Reading a nanobody interface on hydroxyisourate hydrolase

A tyrosine sits in a loop near the C terminus of hydroxyisourate hydrolase from Alicyclobacillus, offering a binder both an aromatic ring and a hydroxyl group. This protein is the target, and the binder is a 114-residue nanobody. All structures and outcomes here are computed predictions, with no affinity measurements behind them.

Target sequence: MGDRDMMSGCITTHILDLAQGLPAGGIEVELWRLVPQREPYRVCKCRTGPDGRPPQPLSEGHAIETGEYEIVLHTKAYYAATGGLFSAETIFPVARVRFHINDPSQHYHIPVLITPSSFTAYRGS

Starting nanobody: QVQLQESGGGLVQAGGSLRLSCAASGSIDDDHMLGWYRQAPGKQREFVAISEKYPTVIAGSVKGRFTISRDNAKNTVYLQMNSLEPEDTAVYYCNVMNRDKSYWGQGTQVTVSA

Numbering runs sequentially along each chain and follows no antibody scheme. Besides that tyrosine, Tyr122, the target presents Leu16, Leu113 and Thr120 on strands, a stretch from Leu18 to Pro23, and the charged loop residues Asp51 and Arg53. Each mutant makes one replacement in the best design so far, initially the starting nanobody, and is compared with that design.

What does S102I do in CDR3, where the binder's Ser102 hydrogen bonds to the backbone of target Gly21 and rests against Leu22? Predicted affinity falls, and the replacement is dropped. The mutant cannot be placed on the target with confidence, so its contacts are unknown. Isoleucine has no hydroxyl and is bulkier, either of which could matter so close to the target's backbone.

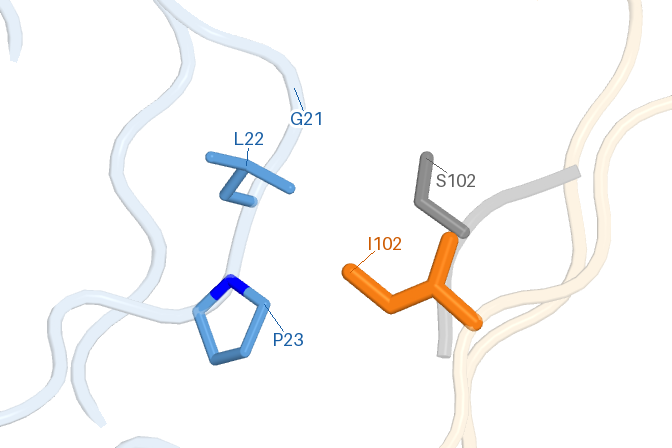
S102I beside target Gly21, Leu22 and Pro23, with the old side chain gray, the new one orange and the target's residues blue. Here and below, any dashes link polar atoms that lie close in one sampled model; the text follows the consensus of the predictions, so the two can differ.

The binder's Asp100, also in CDR3, lies against target Asp51, so how does D100S fare? Computed binding is about the same, and aspartate stays. Serine only grazes target Pro23 and Asp51. Separating two acids might be expected to help, but this pairing seems to matter little.

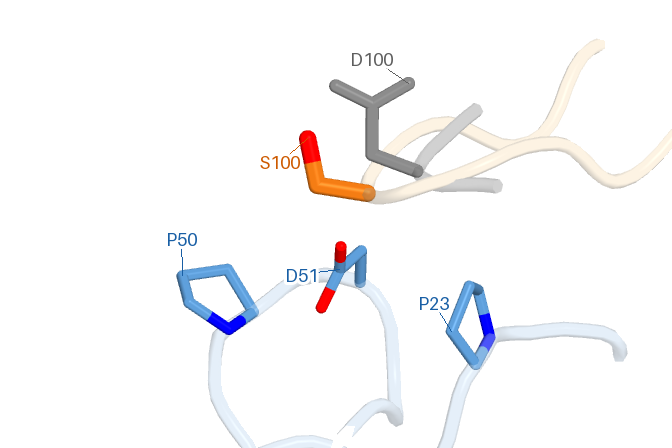
D100S with target Pro23, Pro50 and Asp51.

What follows from M97Y, at a CDR3 methionine that packs against target Gly21 and Leu22? The mutant is a poorer predicted binder and is set aside. No reliable bound arrangement emerges, which leaves the cause uncertain. A flexible methionine may fit this surface in a way that a broad, rigid ring cannot.

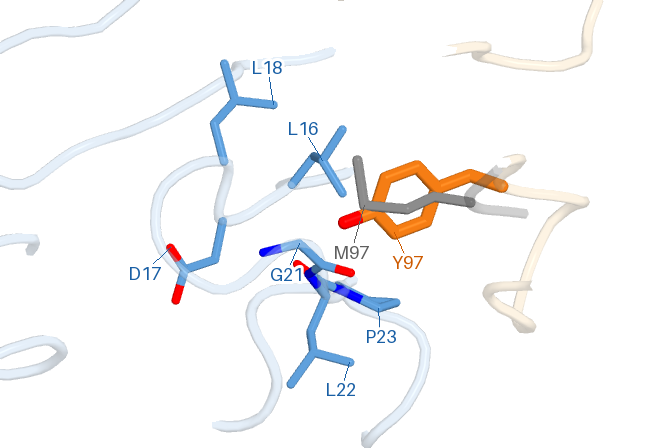
M97Y with target Leu16, Asp17, Leu18, Gly21, Leu22 and Pro23.

How does R99W affect CDR3, where the binder's Arg99 sits near the like charge of target Arg53? Predicted affinity holds roughly level, so arginine remains. Tryptophan removes the pairing of positive charges and leans on target His14. Either these changes are minor or they are offset by something the contacts do not show.

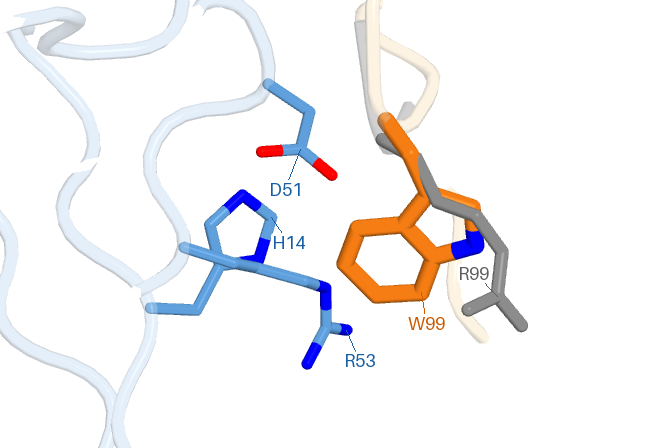
R99W with target His14, Asp51 and Arg53.

What happens when D100K reverses the charge of the binder residue touching target Asp51? There is no clear predicted gain or loss, and the starting design stands. Lysine merely brushes Asp51 and forms no salt bridge, so the opposite charges apparently never engage.

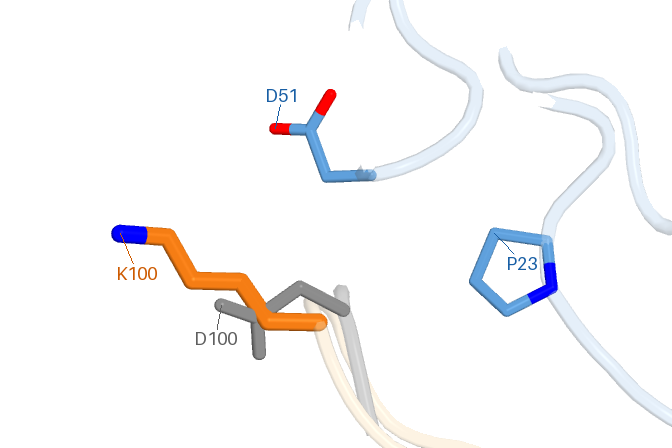
D100K with target Pro23 and Asp51.

In CDR2, the binder's Lys53 just reaches target Ser125, so what comes of K53V? Computed binding hardly moves, and lysine is retained. Valine makes no lasting contact with the target, which suggests that the original touch contributes little.

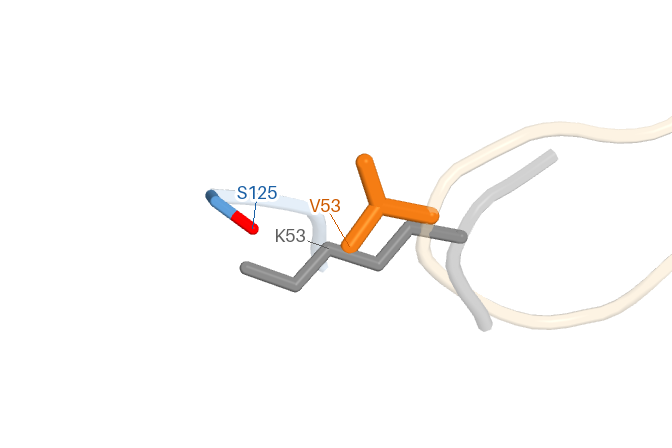
K53V with target Ser125.

What is the effect of M33Y in CDR1, where the binder's methionine lies on target Leu16 and Leu113? Predicted affinity rises sharply, and this mutant becomes the best design so far. Tyr33 keeps both leucine contacts and adds a hydrogen bond to target Tyr122. Elsewhere in the binder, Tyr37 gains a hydrogen bond to the backbone of target Gly21, Met97 reaches target Leu16, and Val57 trades target Leu113 for Leu18. The likely advantage is a ring that covers the hydrophobic patch while carrying a polar tip to a partner beyond it.

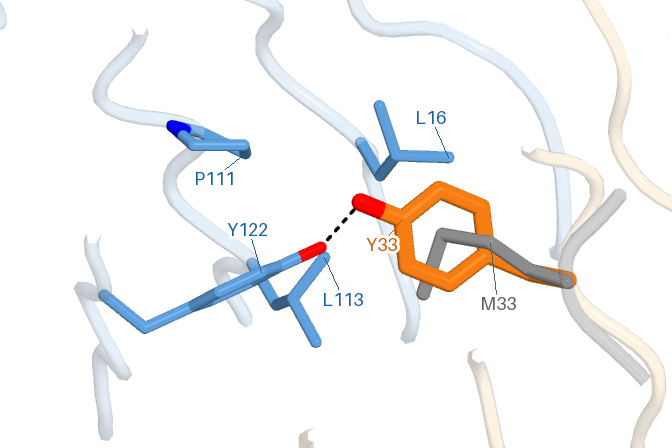
M33Y with target Leu16, Pro111, Leu113 and Tyr122.

With Tyr33 in place, the binder's Arg99 only skims target Asp51, so where does R99S lead? Predicted affinity is essentially unchanged, and the replacement is not kept. Serine lightly touches target His14, Asp51 and Arg53. Since both a large and a small substitute have been tolerated, this side chain probably bears little load.

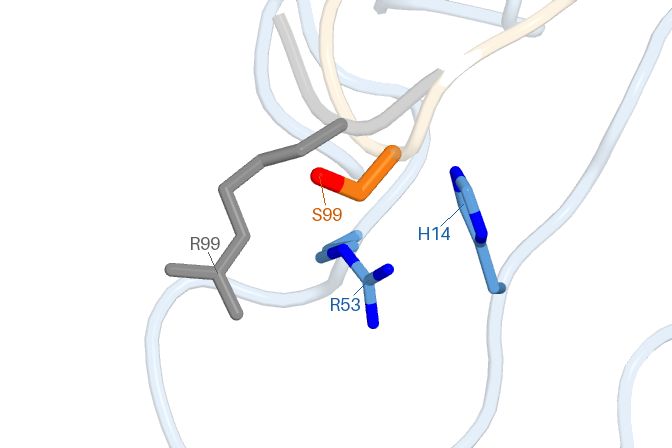
R99S with target His14 and Arg53.

How does the design respond to P55I, at a CDR2 proline resting on target Tyr122? The result is a large predicted gain, and the best design so far now carries both Tyr33 and Ile55. Isoleucine packs against target Thr120 as well as Tyr122. The binder's Glu52 also gains packing on Tyr122, while its Tyr54 settles against target Tyr122 and Gly124. Greater hydrophobic reach may explain this, perhaps helped by freeing the loop from proline's backbone constraint.

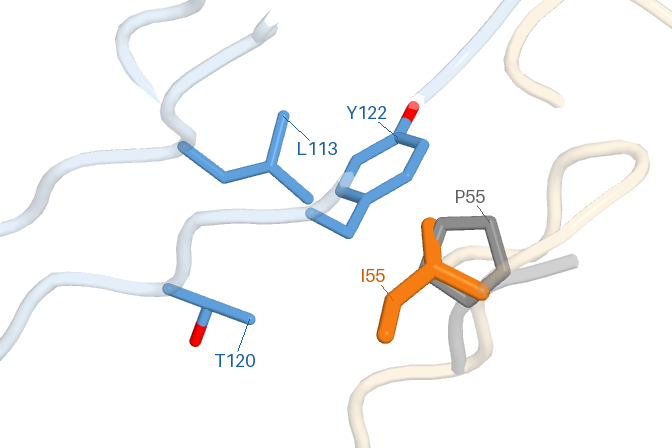
P55I with target Leu113, Thr120 and Tyr122.

The binder's Ile55 now spans target Thr120 and Tyr122, so what does I55A do? Computed binding goes down, and isoleucine stays. Alanine keeps Tyr122 but no longer reaches Thr120. The binder's Tyr33 also loses its packing on Tyr122, and its Asn95 loses a hydrogen bond to the backbone of target Gly21. Alanine lacks proline's constraint too, so isoleucine's bulk appears to be at least part of its advantage.

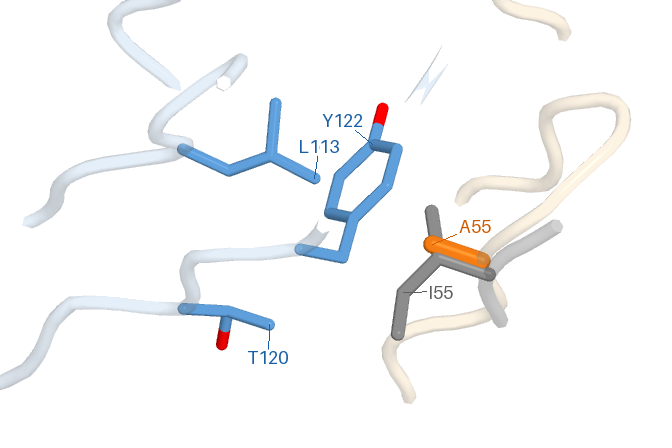
I55A with target Leu113, Thr120 and Tyr122.

What about D31H, at a CDR1 aspartate with no persistent target contact? The mutant is neither a better nor a poorer predicted binder by any clear margin, and it is left behind. Histidine grazes target Ser125. The binder's Tyr54 gains a hydrogen bond to that serine, while the backbone of its Arg99 loses one to target Arg53. Position 31 seems too peripheral to matter much.

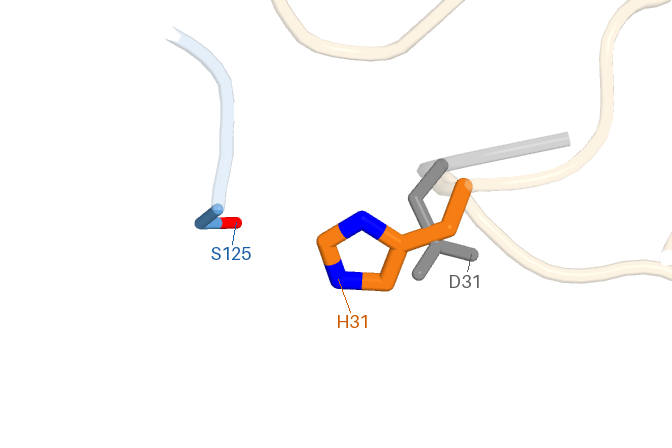
D31H with target Ser125.

How does Y54D play out in CDR2, where the binder's ring lies along target Tyr122, Gly124 and Ser125? Predicted affinity stays about level, so tyrosine is kept. Aspartate still packs on Tyr122 and Gly124, and it hydrogen bonds to the side chain and backbone of Ser125. The binder's Asp100 comes against target Asp51, and the backbone bond from Arg99 to target Arg53 disappears. Polar contacts may be compensating for the lost ring, a reminder that new hydrogen bonds need not bring a predicted gain.

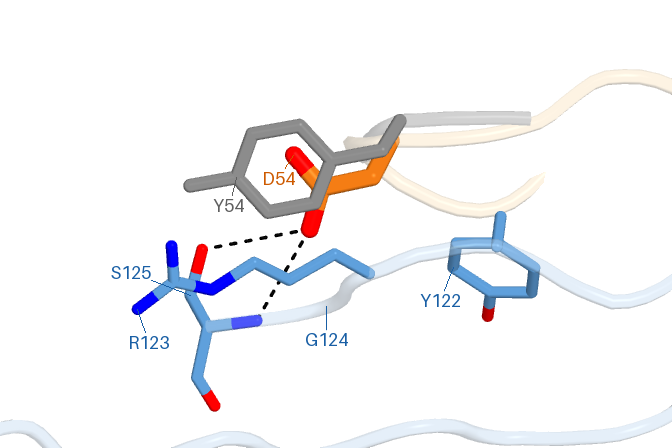
Y54D with target Tyr122, Arg123, Gly124 and Ser125.

What does D100K do alongside Tyr33 and Ile55, with the binder's Asp100 close to the like charge of target Asp51? Computed binding is again much the same, and nothing is carried forward. Lysine makes only glancing contact with target Pro23, Pro50 and Asp51. Water may screen the charges at this edge of the interface.

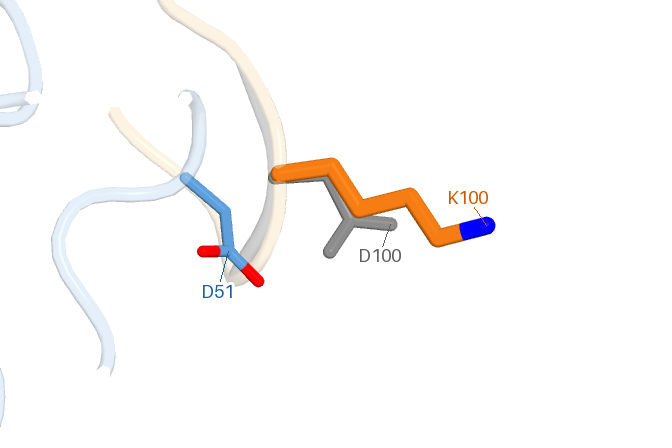
D100K with target Asp51.

The binder's Glu52, in CDR2, both hydrogen bonds to target Tyr122 and packs against it, so how does E52L turn out? Predicted affinity is far lower, and glutamate stays. Leucine preserves the packing but cannot make the hydrogen bond. Other binder contacts go too: Tyr33's packing on target Tyr122, Tyr54's on Gly124, and Asn95's bond to the Gly21 backbone. The carboxylate probably secures Tyr122 in a position that suits the surrounding residues.

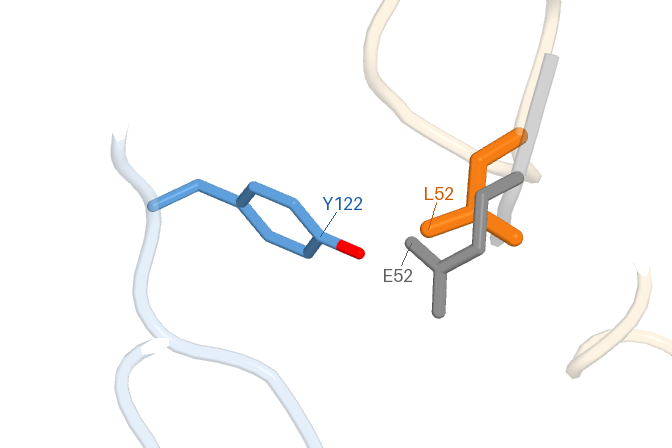
E52L with target Tyr122.

What results from Y33Q, given that the binder's Tyr33 packs on target Leu16, Leu113 and Tyr122 and hydrogen bonds to the last of these? It brings a large predicted loss and is discarded. Glutamine retains only Leu16, and the binder's Asn95 loses its bond to target Gly21. Contacts shift at the edges, with binder Arg99 exchanging its backbone bond to target Arg53 for a salt bridge to Asp51, and binder Tyr54 bonding to target Ser125. These apparently cannot make up for the ring's coverage and its link to Tyr122.

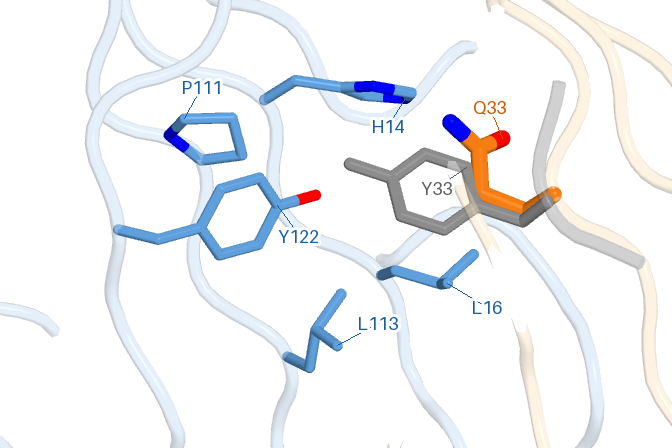
Y33Q with target His14, Leu16, Pro111, Leu113 and Tyr122.

What happens when D100G removes the binder's acidic side chain near target Asp51 altogether? Predicted affinity shows no real change, and aspartate remains. Glycine is barely in reach of target Pro23, Pro50 and Asp51. The binder's Tyr33 picks up packing and a hydrogen bond with target His14, while Arg99 loses its backbone bond to target Arg53. Together with serine and lysine, this suggests that position 100 has little side-chain preference.

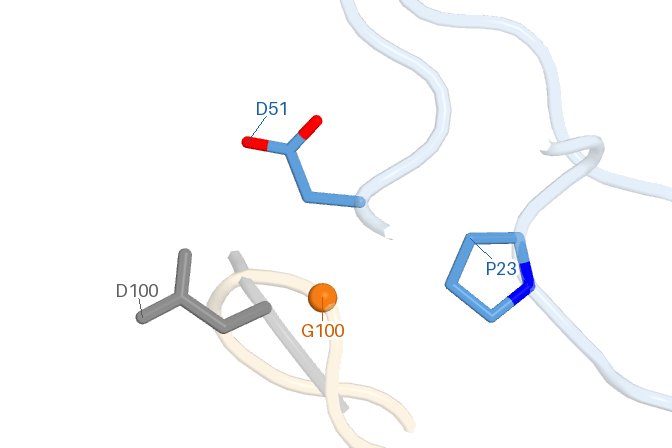
D100G with target Pro23 and Asp51.

How does Y33T compare, putting a short hydroxyl-bearing side chain where the binder's tyrosine meets target Leu16, Leu113 and Tyr122? Computed binding goes down steeply, so Tyr33 is retained. Threonine touches only Leu16. The binder's Ile55 loses target Thr120 and its Met97 loses Leu16, although CDR3 gains contacts with target Pro23, Pro50 and Asp51. Reach seems to explain the series: threonine and glutamine engage Leu16, methionine adds Leu113, and only tyrosine also bonds to Tyr122.

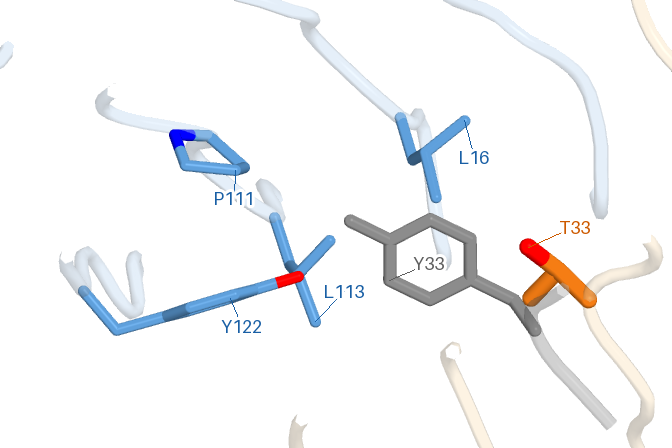
Y33T with target Leu16, Pro111, Leu113 and Tyr122.

What does K53Q do at the binder lysine that brushes target Ser125? Predicted affinity is about the same, and lysine is kept. Glutamine touches Ser125 just as lightly. The binder's Tyr33 loses its packing on target Tyr122 and Arg99 its backbone bond to target Arg53, so those contacts can apparently lapse at little cost.

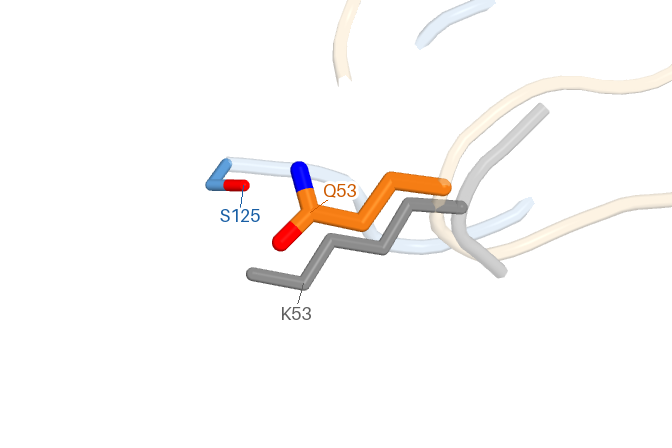
K53Q with target Ser125.

The best design overall carries M33Y and P55I. It is a far better predicted binder than the starting nanobody, and its interface is modelled with confidence.

Final nanobody: QVQLQESGGGLVQAGGSLRLSCAASGSIDDDHYLGWYRQAPGKQREFVAISEKYITVIAGSVKGRFTISRDNAKNTVYLQMNSLEPEDTAVYYCNVMNRDKSYWGQGTQVTVSA

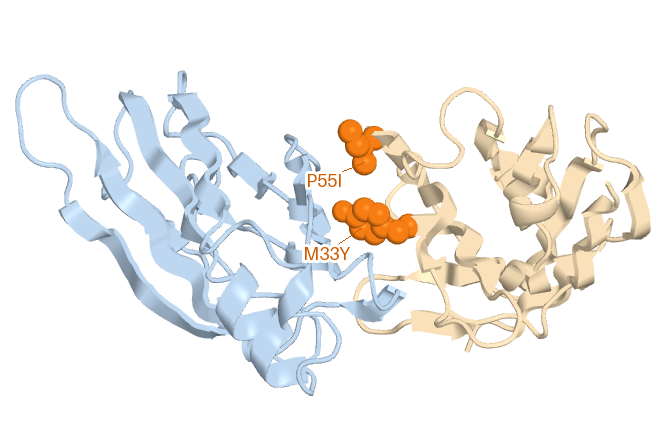
The whole final complex, with the target pale blue, the binder pale orange and the side chains that differ from the start shown as orange spheres.

The predictions favor a binder that surrounds target Tyr122 while covering the nearby hydrophobic surface. Binder position 33 is best served by tyrosine, which spans target Leu16 and Leu113 and hydrogen bonds to Tyr122. Position 52 favors a hydrogen-bonding partner for Tyr122, here glutamate, and position 55 a hydrophobic side chain large enough to reach Thr120, here isoleucine.

Around target Gly21 and Leu22, the predictions favor keeping the binder's flexible Met97 and small, polar Ser102, though each was compared with only one substitute that could not be confidently placed. The binder's Tyr37, Phe47, Ile50, Val57, Asn95 and Trp104 complete the modelled contacts with target Leu18, Gly21 and Thr120, but none was varied.

The choices to avoid are glutamine or threonine at binder position 33, leucine at 52, alanine or proline at 55, and probably added bulk at 97 or 102. Positions 31, 53, 54, 99 and 100 tolerate the replacements tried, and adjusting charge near target Asp51 and Arg53 offers no clear predicted gain.